The target is a MobA-like NTP transferase domain-containing protein from Alphaproteobacteria: MSQVPVTVIILAAQRTGVVNPLAERAGVSHKCLVPICGRPLVEYVMETITTLPAIKAIRVVLEPEGQQDVDKVLEPFRARGIAVDLIDSDPNIVESVIAASKGEEGPFIITTADNVLLTQAGFEQMRDALGKTDAALGLAAREQVLSAHPEGQRRFYQLRDAGYANCNIYALANRKAFAAAETFREGGQFMNNPGRLVRAFGLFNILLMKLKLVSIKGAMRRISRRFGVEIEAVVFADGGLAIDVDNERTLSICEQLLPIRRPTDIRA

The starting design is a 73-residue minibinder: MKEKKTTYIVYYLKGKKAYAIEMSVDEKLNISYKKKLLSKNGDKFVPVLIEELKKRKGVEIEGDDDIIAREKI

In silico complex, binder last:
Amino acid sequence: MSQVPVTVIILAAQRTGVVNPLAERAGVSHKCLVPICGRPLVEYVMETITTLPAIKAIRVVLEPEGQQDVDKVLEPFRARGIAVDLIDSDPNIVESVIAASKGEEGPFIITTADNVLLTQAGFEQMRDALGKTDAALGLAAREQVLSAHPEGQRRFYQLRDAGYANCNIYALANRKAFAAAETFREGGQFMNNPGRLVRAFGLFNILLMKLKLVSIKGAMRRISRRFGVEIEAVVFADGGLAIDVDNERTLSICEQLLPIRRPTDIRA
Amino acid sequence: MKEKKTTYIVYYLKGKKAYAIEMSVDEKLNISYKKKLLSKNGDKFVPVLIEELKKRKGVEIEGDDDIIAREKI
């Protein structure tokens, strides 16, 4: 029933100057082109999104040198009448999102090209949040992730109420929330850049989170007050949404899970 | 000694018990802390605590996640 038309941004770039080991082994330029169960990673994400109603446009963001091969994967979707464009990435992720939003005022849903276990239900849950908040990020609790696969994630951000894993899907009501989107993405890299986190969230909030004195709801309220926008966490019951393809281990896990979760994509 | 530290006291409830946790962080984000039980009957203690804390500078009354107040030292 939630039919808010959205523009989808799929982030498919790789780090500058870093050869992705999965891409190298597979003989492709980018991770999003690595085959899993006979199909490139990005194709699974495209299939999930393009079967949903009210998708205004899909913008796939990566470096120009990978775009020819990615375009071949996207062409069957365009032949079905779906508006799909390739957008040049920027080293600054916020600039990449701004470029990919060109001509659109929102709302947006942002995800990554390696999110092969993304479901229609998970996407719709993010779309539903747009009627209630300025920005949302998708999370899954430790218990649910481990239920999907006992090795699905090895690190969780522990708060007072649960440990959480980032699902790399975000909802933004409009363009004013782009700064919040950068914060959400970097929140998944929380442990790697403490100085940036202090500048974004404030020292006191970081201390509360590190000492597990706030729940996810409390953290979102405090962050919302600091940024002046309403930000909510969407906590998925399906822990598989926190499992994407990053390395050999997670590739193997997703190979195990795809036939069960997407049987028509594998056996049809 | 030559490292700058920031110190907070956070007053909070866990169940019916009221606690204070003094936490210090240095420039490298190393955290040290000590926790003290203030009362086993937090429901009756918290209003008294709040009135006392309002007399102090650097105190903000909180309301999320059973956090009563914070004090910056």

The site is mostly helical. Target residues L203, F204, L207, L208 and L211, with L213 in the adjoining loop, form a hydrophobic patch, while R160, R221, R222 and R225 supply positive charge. The binder covers the patch with strand residues, including Y8, V10, M23, V25 and I31, and meets the arginines with an acidic loop carrying E62, D64, D65 and D66. Throughout, residues numbered up to 73 are the binder's, and higher numbers are the target's.

Every structure and binding outcome here is computed rather than measured. Each candidate is compared with the parent sequence, meaning the best design so far.

Do V10W and D65Q together help or harm binding?

Prediction: They harm it greatly, and the parent sequence stays. In the parent, V10 rests against target F204, while D65 forms a salt bridge with R160 and hydrogen bonds to S215. The candidate cannot be placed reliably on the target. Tryptophan may be too bulky, and glutamine gives up a charge suited to the arginines, but either mutation could be responsible.

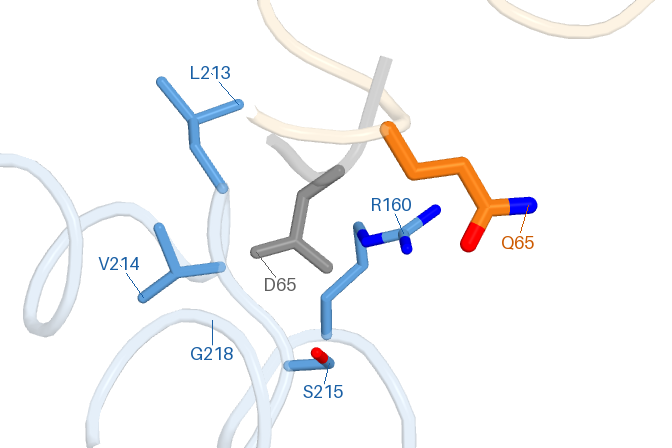
D65Q is overlaid on the parent's pose near target R160, V214 and S215, with the old side chain gray, the new one orange and target residues blue. Only one of the repeated predictions is pictured each time, with dashes for its possible hydrogen bonds; only those that persist from model to model count as bonds in the text.

If we introduce D66R and R70A, should we expect the binder to improve?

Prediction: Yes, a large improvement is expected, and both mutations enter the parent sequence. Position 66 trades its salt bridge with target R160 for packing against that residue, despite their like charges. A70 keeps the contact with F204 that R70 makes, and binder Y12 gains a hydrogen bond to the L213 backbone. Removing a long, charged side chain from beside the hydrophobic patch may help, and arginines can stack, though neither mutation is tested alone.

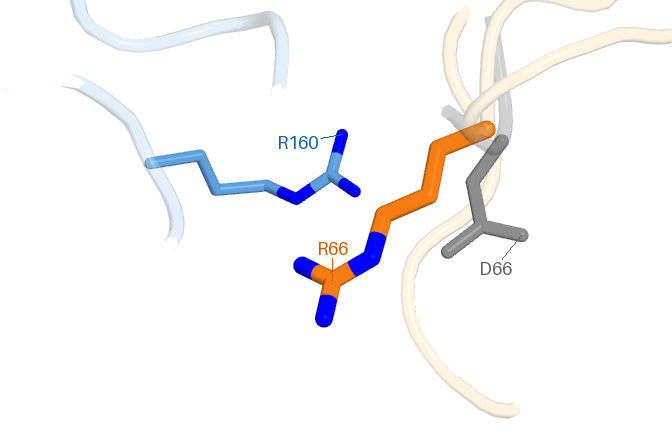
D66R is shown beside target R160.

Do E22K, E62L, R66D and I73V cost us anything in binding?

Prediction: Yes, much binding is lost, so the parent sequence stands. D66 restores the salt bridge with target R160, but L62 gives up the one with R222 and only grazes that residue. Binder Y12 also loses its hydrogen bond to L213. Positions 22 and 73 have no lasting target contact before or after. An added salt bridge evidently does not guarantee a better candidate.

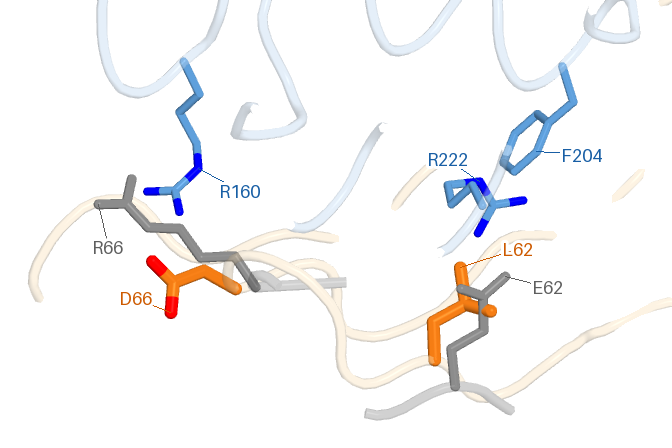
R66D and E62L are shown with target R160, F204 and R222.

A quick check on Y12R, I31F, D64E and R66E: gain, loss, or wash?

Prediction: A large loss, and none is kept. R12 loses the tyrosine's hydrogen bond to the target L213 backbone and brings positive charge near R160. F31 touches L207 and K210 but drops L211. E64 preserves the salt bridge with R221, while E66 hardly reaches R160. The damage could come from several of these changes.

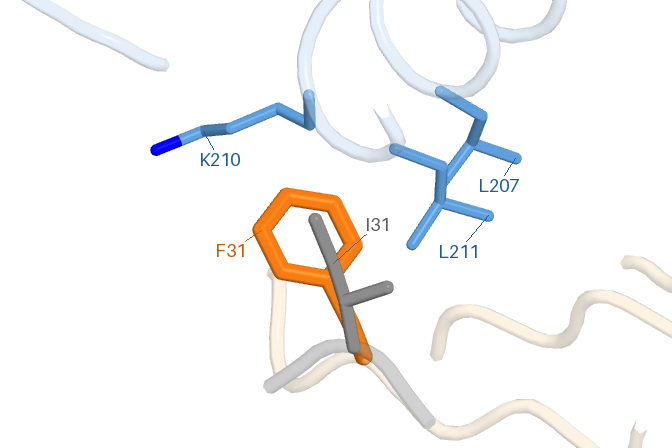
I31F is shown against target L207, K210 and L211.

Assume L29I, K36R, P47K and R66D are introduced. Is binding predicted to drop?

Prediction: Yes, sharply, and the parent sequence is unchanged. I29 keeps target P194 and adds F190, while positions 36 and 47 remain off the interface. D66 again pairs with R160, and the hydrogen bond from binder Y12 again disappears. Both candidates that restore aspartate fare badly, suggesting that arginine suits position 66 better, although each carries other mutations.

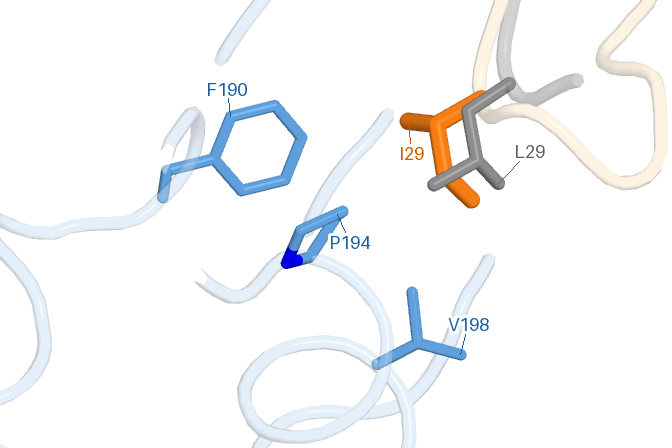
L29I is shown with target F190, P194 and V198.

Put plainly, do T6I, Y8L, Y12D and R66T help or harm binding?

Prediction: They harm it severely and are discarded. In the parent, T6 and Y8 between them cover target L203, F204 and L207, Y12 meets L213, and R66 lies against R160. No dependable bound arrangement emerges for the candidate. Losing two aromatic rings, and putting a charge beside L213, plausibly leaves the hydrophobic patch poorly covered.

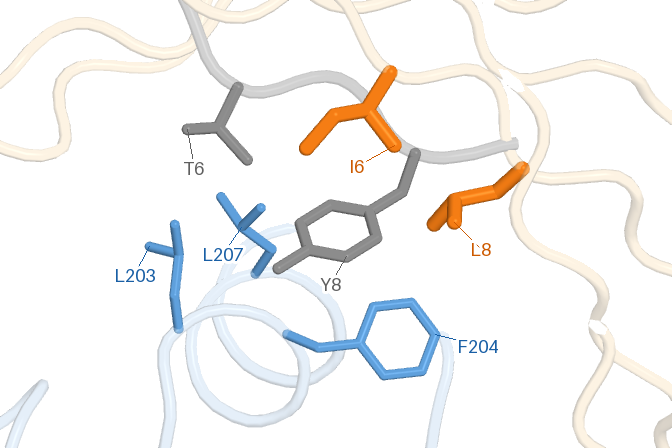
Y8L and T6I are overlaid on the parent's pose beside target L203, F204 and L207.

Should we expect an improvement from V10I and K28N?

Prediction: No, expect a steep decline; the parent sequence stays. V10 touches target F204 in the parent, and K28 makes no steady contact. The candidate's placement is too uncertain for contacts to explain the result. Isoleucine adds just one carbon, but that might matter in tight surroundings.

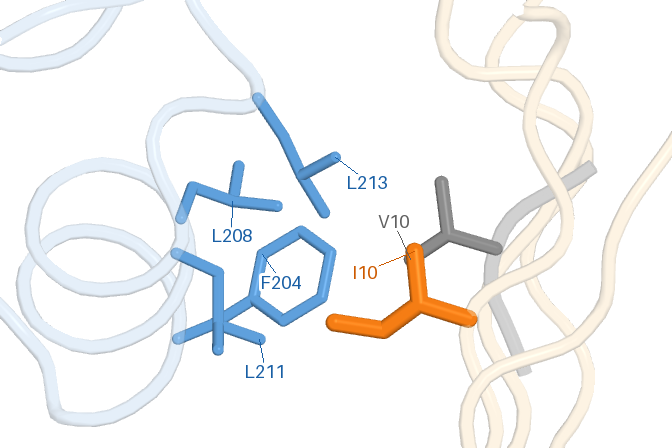
V10I is shown with target F204, L208, L211 and L213.

Is there a binding cost to V10I, M23A, V25I and D64E?

Prediction: No, binding gains, and all four mutations are carried forward. I10 reaches target L213 as well as F204. A23 keeps L207 and L211 but gives up the methionine's contacts with F204 and L208. I25 still covers L203 and L207, E64 shifts its salt bridge from R221 to R225, and binder L29 picks up L197 and I206. Since V10I also appears in the previous candidate, one inference is that shrinking residue 23 makes room for a larger residue 10 on the neighbouring strand.

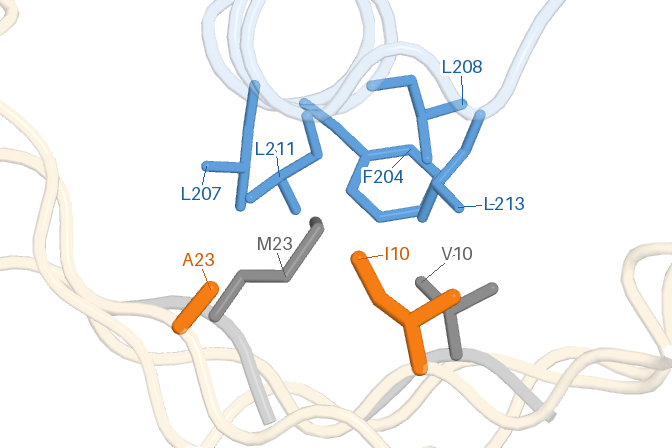
M23A and V10I are shown against target F204, L207, L208, L211 and L213.

Are K28N and I31V a gain, a loss, or a wash?

Prediction: A wash, so the parent sequence is retained. Residue 28 only brushes target P194 as either lysine or asparagine. V31 meets L207, K210 and L211 just as isoleucine does, so a slightly smaller branched side chain seems sufficient there.

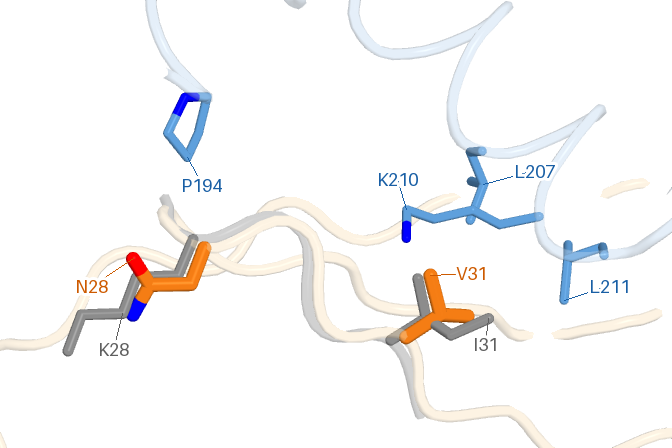
I31V and K28N are shown with target P194, L207, K210 and L211.

Suppose we make I10V, L29K, D65E and I67V. Does predicted binding fall?

Prediction: Yes, a long way, and the candidate is set aside. V10 exchanges target F204 for L208. K29 keeps P194 but loses L197, I206 and a backbone hydrogen bond to K210, while V67 no longer reaches L208. E65 makes salt bridges with R160 and R221 and hydrogen bonds to S215 and G218. These polar contacts apparently cannot make up for thinner hydrophobic packing.

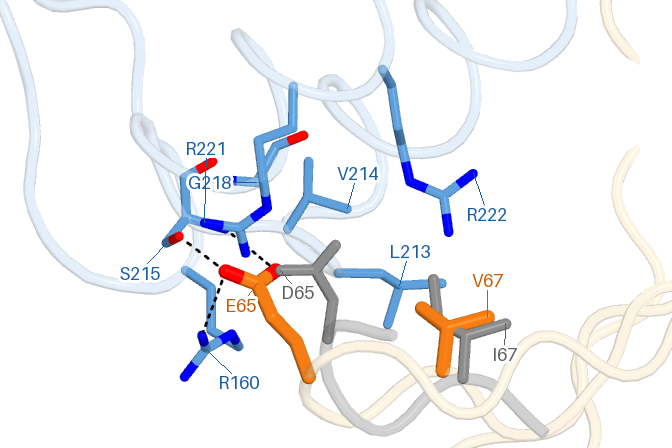
D65E and I67V are shown near target R160, L213, S215, R221 and R222.

Does the combination of A23I, I25V, I31W and I67A help or harm binding?

Prediction: It harms binding greatly and is not adopted. The parent's four residues together cover target L203, L207, L208, K210 and L211, whereas the candidate finds no convincing fit. Enlarging positions 23 and 31 while shrinking 25 and 67 may spoil the shape of this surface, even though it remains hydrophobic.

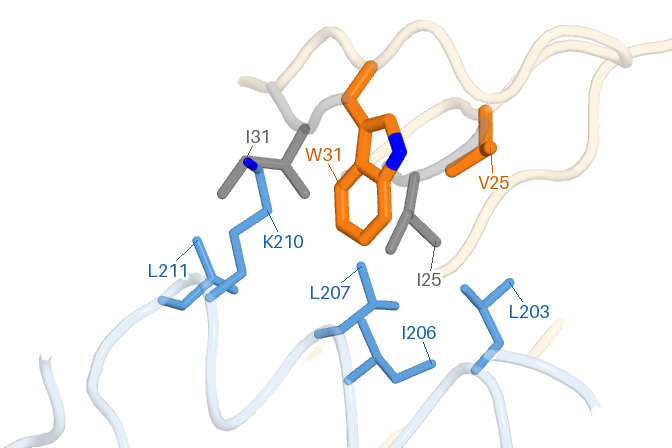
I31W and I25V are shown with target L203, I206, L207, K210 and L211.

If we introduce E62L and G63N, should the binder improve?

Prediction: Yes, improvement is expected, and both join the parent sequence. L62 gives up the salt bridge with target R222 and settles against F204, while N63 has no steady target contact. Binder E64 picks up R222, and D65 exchanges its salt bridge with R221 for one with R160. In the earlier candidate carrying E62L, the leucine does not pack against F204, so its value probably depends on its surroundings, perhaps a loop reshaped by N63 or space freed by A23.

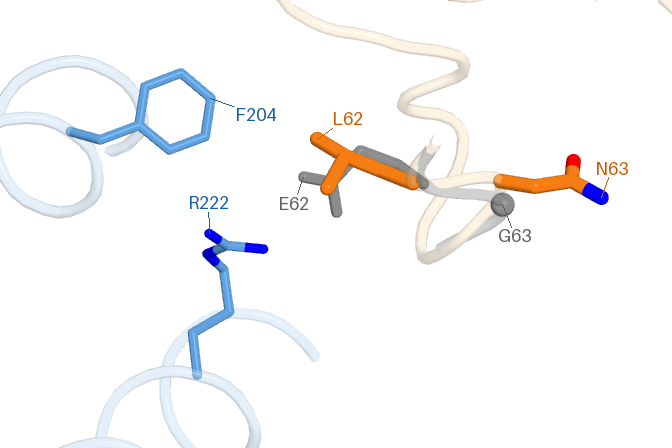
E62L and G63N are shown with target F204 and R222.

Do A23L and I67V cost any binding?

Prediction: Yes, a great deal, and the parent sequence stands. In the parent, A23 sits against target L207 and L211, and I67 against L208 and L213. The candidate has no reliable placement, like both earlier candidates that pair I10 with a large residue 23. Crowding is a reasonable inference, though shortening I67 may also contribute.

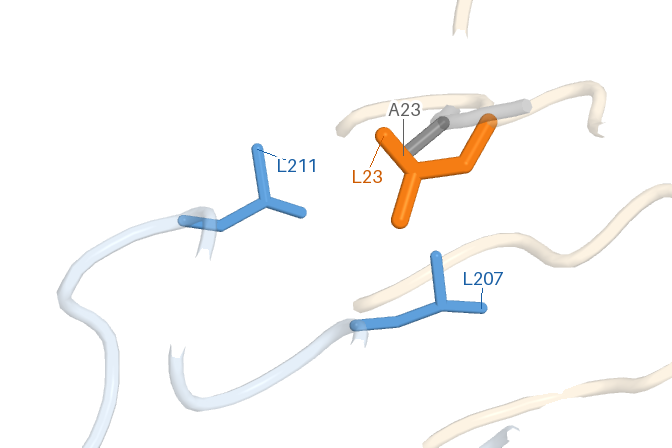
A23L is shown beside target L207 and L211.

A quick check on Y8R, I21V, A23G and R66K: gain, loss, or wash?

Prediction: A loss, so none is carried forward. R8 keeps target F204 but loses L207, and G23 loses L211 and scarcely meets L207. V21 and K66 preserve the contacts with L211 and R160, respectively. Reduced hydrophobic coverage at positions 8 and 23 is the likeliest explanation.

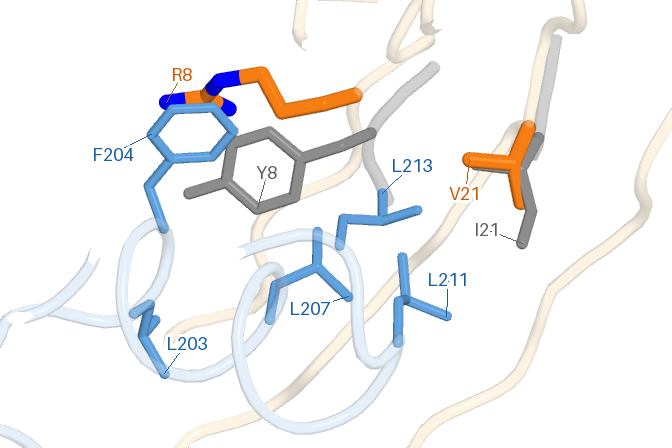
Y8R and I21V are shown with target L203, F204, L207, L211 and L213.

The best design overall carries V10I, M23A, V25I, E62L, G63N, D64E, D66R and R70A. Its interface is modelled with confidence, and it is predicted to bind far better than the starting design.

Its sequence is: MKEKKTTYIIYYLKGKKAYAIEASIDEKLNISYKKKLLSKNGDKFVPVLIEELKKRKGVEILNEDRIIAAEKI

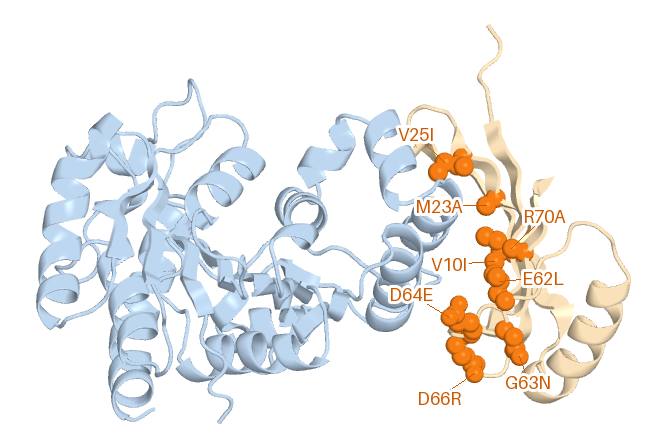
The final complex shows the target in pale blue and the binder in pale orange, with side chains that differ from the start as orange spheres.

Against this target, the predictions favor a closely fitted hydrophobic face over the patch from L203 to L213. On the binder, that means tyrosines at 8 and 12, isoleucine at 10 paired with alanine at 23, and branched aliphatic residues at 21, 25, 29, 31 and 67. Leucine at 62 and alanine at 70 complete the packing around target F204. Beside this face, the favored loop has acidic residues at 64, facing R221, R222 and R225, and at 65, facing R160 and S215, followed by arginine at 66 lying against R160.

The predictions disfavor a large residue 23 alongside I10, aromatic bulk at 10 or 31, charges at 8, 12 or 29, an acid at 66, and a shorter side chain at 67. Because every mutation is tried in company, these preferences are best applied as combinations, with neighbouring side chains sized to fit each other as well as the target.